Nanobody mutations against a DUF1508 domain-containing protein

The target is a bacterial DUF1508 domain-containing protein: MFNFQFFLISKPIISIMGKFVISTRKNGEVQFNLKAGNGEVILASEGYSAKTSALNGIESVRKNASDDNRYERKESKNGKFMFNLKASNGQVIGTSELYESASGRDKGIESVKRNAPDATIDDQTA

The starting nanobody, numbered sequentially along its chain, is: EVQLVESGGGLVQPGRSLTLSCAASGFTFSDYIYGWYRQAPGKQRELVAAIGFGGALYADSVKGRFTISRDNAKNSIYLQMNSLRPEDTALYYCAAFGDNTDRPDYWGQGTQVTVSS

However plausible they seem, all structures and binding effects here are computed, not measured.

Problem: Suppose G54I, L57V and F97Q are introduced into the starting nanobody, our baseline. What happens to binding?

Solution: Probably little changes, and the baseline stays. I54 keeps glycine's backbone hydrogen bond to target E59 and adds packing against target E59, R62 and I121. The shorter V57 holds target K51 but loses target I22 and L55. Q97 hydrogen-bonds to target T52 instead of resting against it. Gains and losses may cancel.

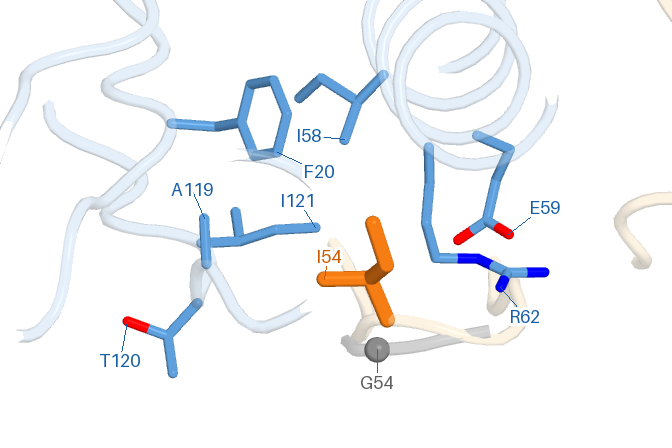
G54I near target E59, R62 and I121, with the old side chain gray, the new one orange and target residues blue. Dashes in these pictures mark polar contacts in a single prediction; the text follows the consensus of the predictions, so the two can differ.

Problem: What happens to binding if we go with I33P, F97Y and D99P?

Solution: Predicted binding gets far weaker. In the baseline, I33 lies against target L55, N56 and E59, F97 meets target T52, and D99 hydrogen-bonds to target S60 and S88. The variant cannot be placed reliably. Proline cannot supply aspartate's side-chain bonds and may distort both CDR1 and CDR3.

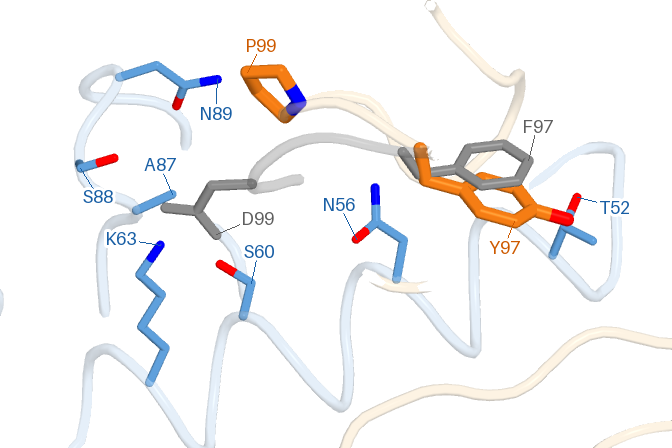
D99P and F97Y overlaid on the baseline pose, near target T52, S60 and S88.

Problem: Is the I33H, G98V variant worth pursuing for binding?

Solution: No, it is predicted to bind far worse. Baseline G98 bonds through its backbone to target N56, which binder I33 also touches. Larger side chains could crowd this spot, though there is no trustworthy structure to confirm it.

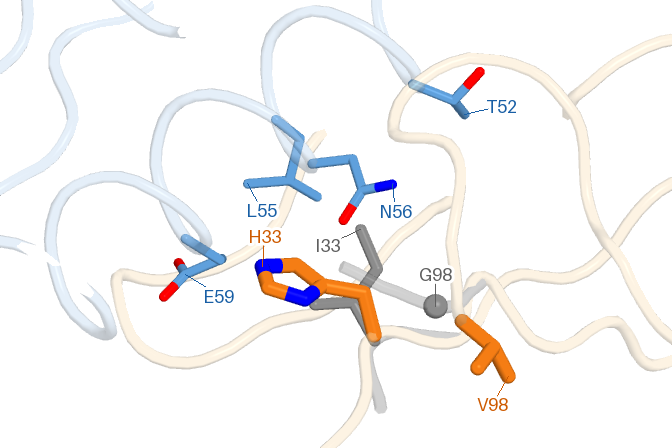
I33H and G98V overlaid on the baseline pose, near target L55, N56 and E59.

Problem: Determine whether the D31W, L57F, N100Q variant retains, exceeds or falls short of the baseline's binding.

Solution: It falls far short in the prediction, and its placement is uncertain. Baseline D31 only grazes target K63, and N100 brushes a patch including target N56 and N89. L57 nestles among target I22, K51 and L55, where a rigid ring may fit poorly, but any of the mutations could be responsible.

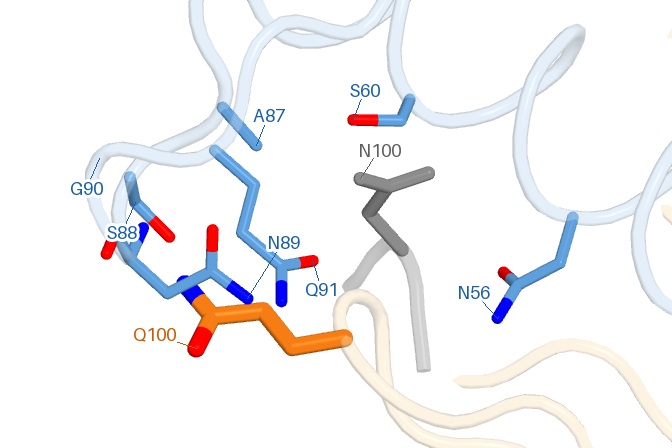
N100Q overlaid on the baseline pose, near target N56, S60 and N89.

Problem: Is the G54R, N100D, T101N variant worse at binding than the baseline?

Solution: Yes, it is expected to be worse. Baseline G54 and T101 make backbone hydrogen bonds to target E59 and N56 respectively, while N100 makes only glancing contact. Arginine might seem a natural partner for target E59, but no dependable pose supports that pairing.

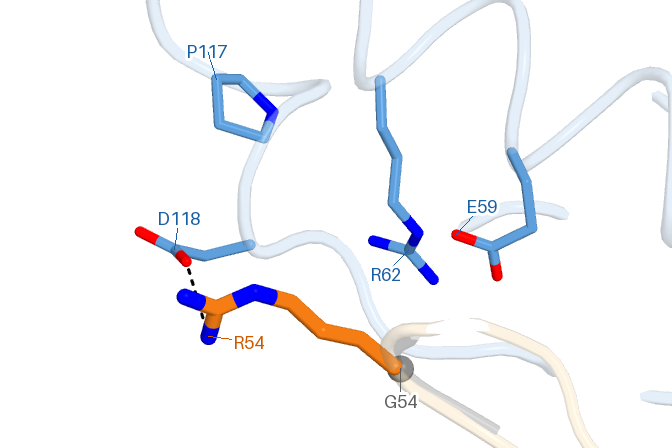
G54R with target E59, R62, P117 and D118.

Problem: Which direction does affinity move with D31R and G98A?

Solution: Predicted affinity moves downward, and the binding geometry is unresolved. R31 could bring a positive charge near target K63, and even alanine's methyl might disturb the backbone bond from position 98 to target N56.

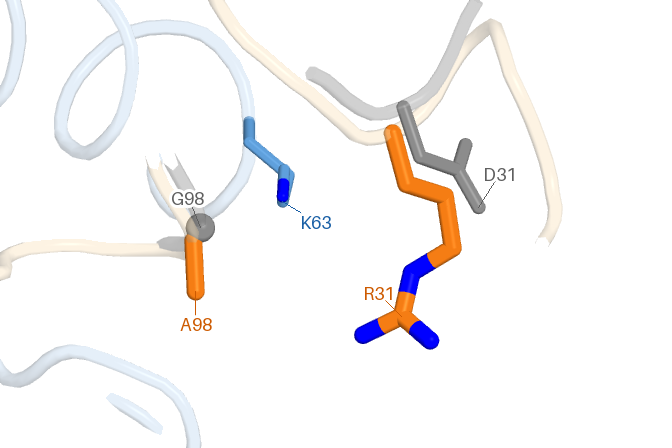
G98A and D31R with target K63.

Problem: Suppose the binder receives G54S, F97Y and T101G. How does binding respond?

Solution: It probably weakens. Without a reliable pose, the fate of these positions' contacts with target E59, T52 and N56 is unknown. Glycine may loosen CDR3, and tyrosine's hydroxyl may be awkward beside target T52.

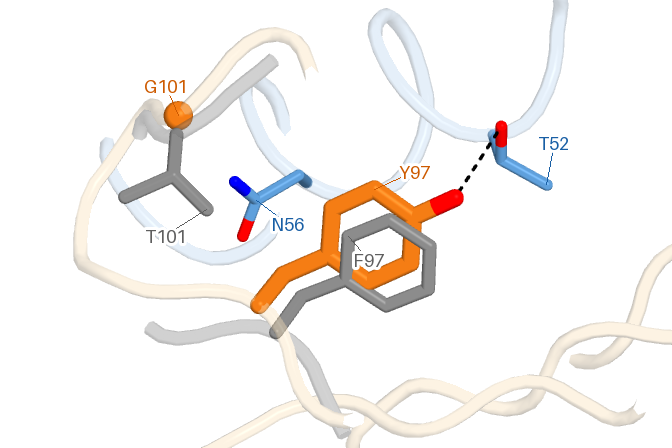
F97Y and T101G with target T52 and N56.

Problem: What happens to binding with I51F and T101N?

Solution: It is predicted to get far weaker, with no convincing complex. Baseline I51 hardly reaches target L55, so a bulkier ring might instead upset the nanobody's own packing. N101 could also disrupt the backbone bond to target N56.

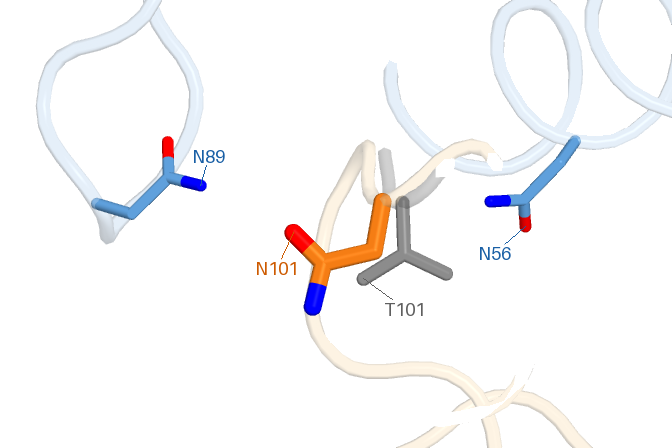
T101N with target N56 and N89.

Problem: Is the L57I, D102T variant worth pursuing?

Solution: Yes, its modelled binding is better, and it becomes the baseline. I57 keeps target K51 and L55 while exchanging target I22 for T52, so branching nearer the backbone may suit this helix. D102 only skims target S53, and T102 stays just as loosely near target S49, A50, T52 and S53. Neither mutation can be credited alone.

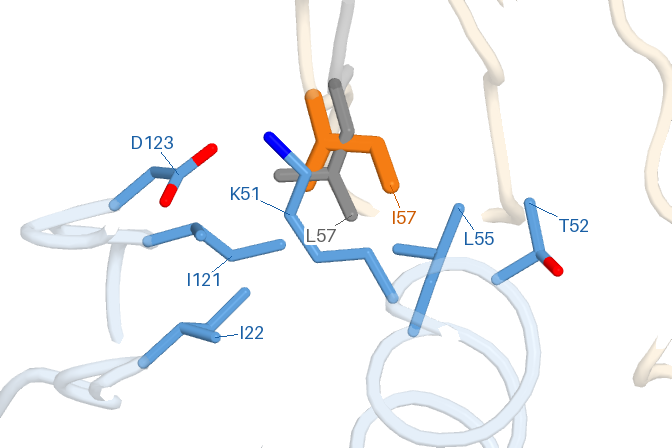
L57I among target I22, K51, T52 and L55.

Problem: Determine whether the F53S, I57L variant retains, exceeds or falls short of the baseline's binding.

Solution: Its computed binding falls short. Binder S53 replaces ring packing against target E59 with a side-chain hydrogen bond, and L57 retains only target K51. The pose shifts: CDR3 gains contacts with target N56 and S60, but binder G54, Y58 and T101 lose backbone bonds to target E59, K51 and T52, apparently a poor trade.

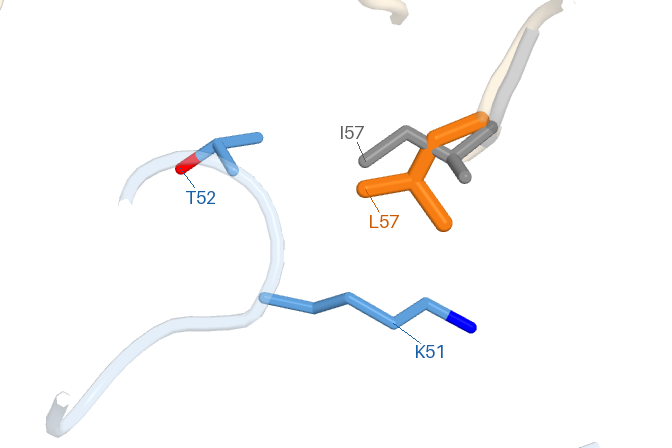
I57L near target K51 and T52, with the old binder overlaid on the new pose.

Problem: Is the F53Y, T102D variant worse at binding than the baseline?

Solution: No, it is predicted to be better and is carried forward. Y53 still leans on target E59, though without the backbone bond. The restored D102 goes from threonine's light touch to hydrogen bonds with target S49 and S53 and packing against target A50. Serine hydroxyls suit a carboxylate, yet the same aspartate scarcely engages in the starting design, so its surroundings probably matter.

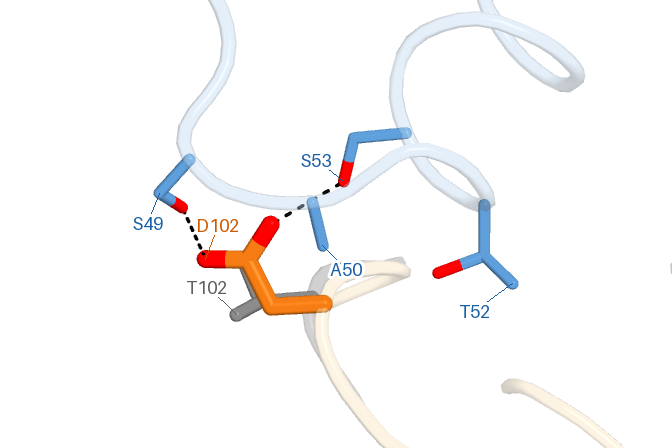
T102D beside target S49, A50, T52 and S53.

Problem: Which direction does affinity move with Y53F and F97H?

Solution: Sharply downward, by prediction. Both rings keep their partners, target E59 and T52, and F53 regains its backbone bond. Elsewhere, binder G55 loses its backbone bond to target E59 and binder K63 its salt bridge to target D123, while I33 gains target E59 and T101 switches from target T52 to N56. These mixed changes do not readily explain so large a drop.

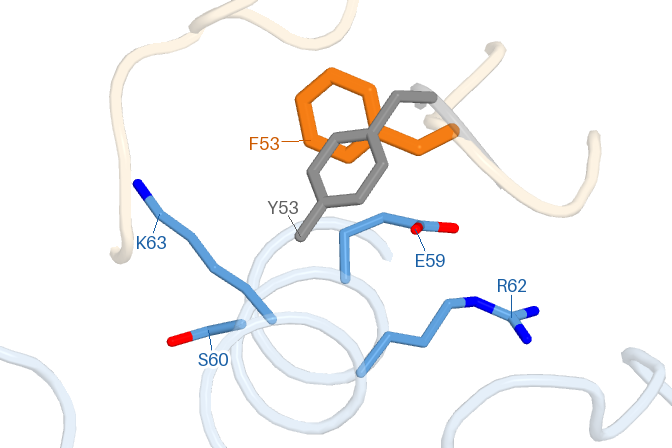
Y53F near target E59, S60, R62 and K63.

Problem: Suppose G54N and G55A are introduced. What happens to binding?

Solution: It likely weakens in the model. Both positions keep their backbone bonds to target E59, and N54 adds hydrogen bonds to target R62, while binder D60 loses touch with target A126. The contacts leave the decline largely unexplained.

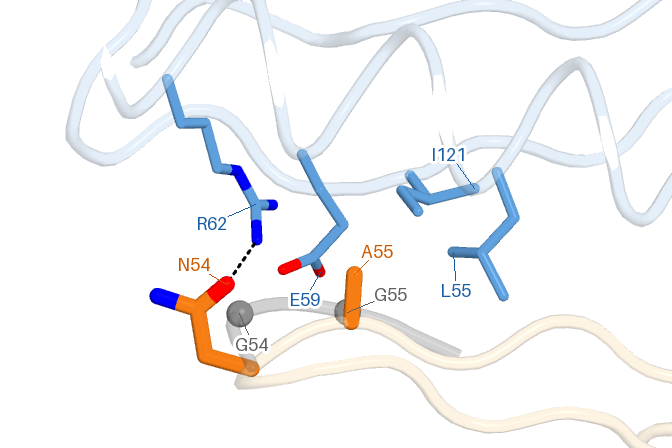
G55A and G54N near target L55, E59, R62 and I121.

Problem: What happens to binding if we go with Y53S, I57L and D102R?

Solution: Expected binding gets far weaker. Binder S53 swaps packing for hydrogen bonds to target E59, and L57 loses target T52. R102 gains a salt bridge to target E46 and contact with target Y48, but gives up aspartate's side-chain bonds to target S49 and S53. As the pose shifts, CDR3 gains contacts with target N56 and S60 while binder G55, Y58 and D60 lose theirs. The new pairings seemingly cannot repay the losses.

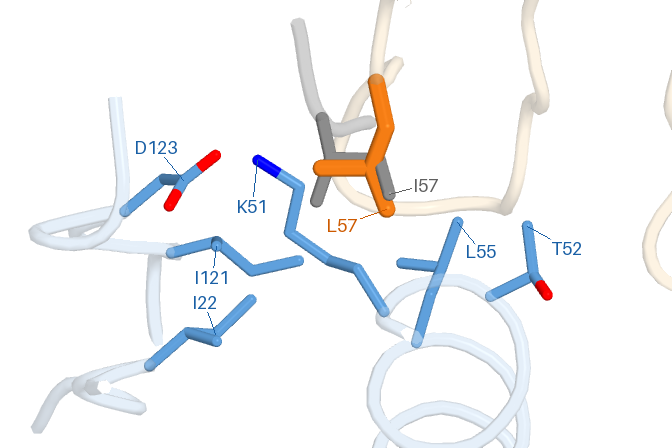
I57L among target I22, K51, T52 and L55.

Problem: Is the G54A, G55L, R103D variant worth pursuing?

Solution: Yes, it is predicted to bind better and becomes the baseline. Binder A54 and L55 preserve the backbone bonds to target E59, and the leucine adds packing against target R62 and I121, although I33 loses target L55. Neither R103 nor D103 contacts the target consistently. The added nonpolar contact is a plausible cause, but no variant isolates it.

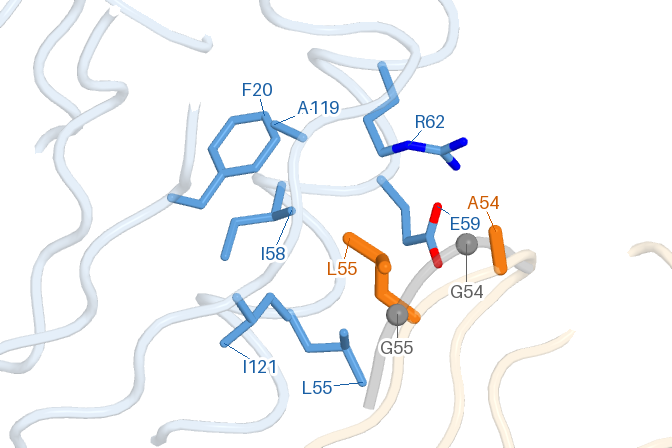
G55L and G54A near target E59, R62 and I121.

The best design overall carries F53Y, G54A, G55L, L57I and R103D. It is predicted to bind far better than the start, with a confidently modelled interface: EVQLVESGGGLVQPGRSLTLSCAASGFTFSDYIYGWYRQAPGKQRELVAAIGYALAIYADSVKGRFTISRDNAKNSIYLQMNSLRPEDTALYYCAAFGDNTDDPDYWGQGTQVTVSS

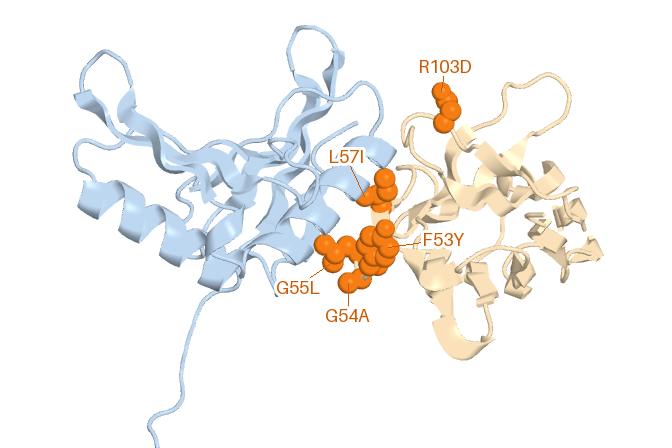
The final complex, with the target pale blue, the binder pale orange and side chains that differ from the start as orange spheres.

The predictions favor a binder that grips the target helix from K51 to R62. In CDR2, that means backbone bonds from positions 53 to 55 to target E59, with tyrosine at 53, a small residue at 54 and leucine at 55 reaching target R62 and I121. Isoleucine at 57 covers target K51, T52, L55 and I121, while the Y58 backbone bonds to target K51.

Elsewhere they favor nonpolar I33 against target N56, L47 and F97 against target T52, and short hydrogen-bonding side chains in CDR3: T101 for target S53, and D102 for target S49 and S53. Framework D60 and K63 meet target A126 and D123.

They disfavor variants with proline at binder positions 33 and 99, serine at 53, tyrosine or histidine at 97, alanine or valine at 98, asparagine or glycine at 101, or arginine at 102. Each comes with other mutations, so these cautions apply most firmly to the combinations tried.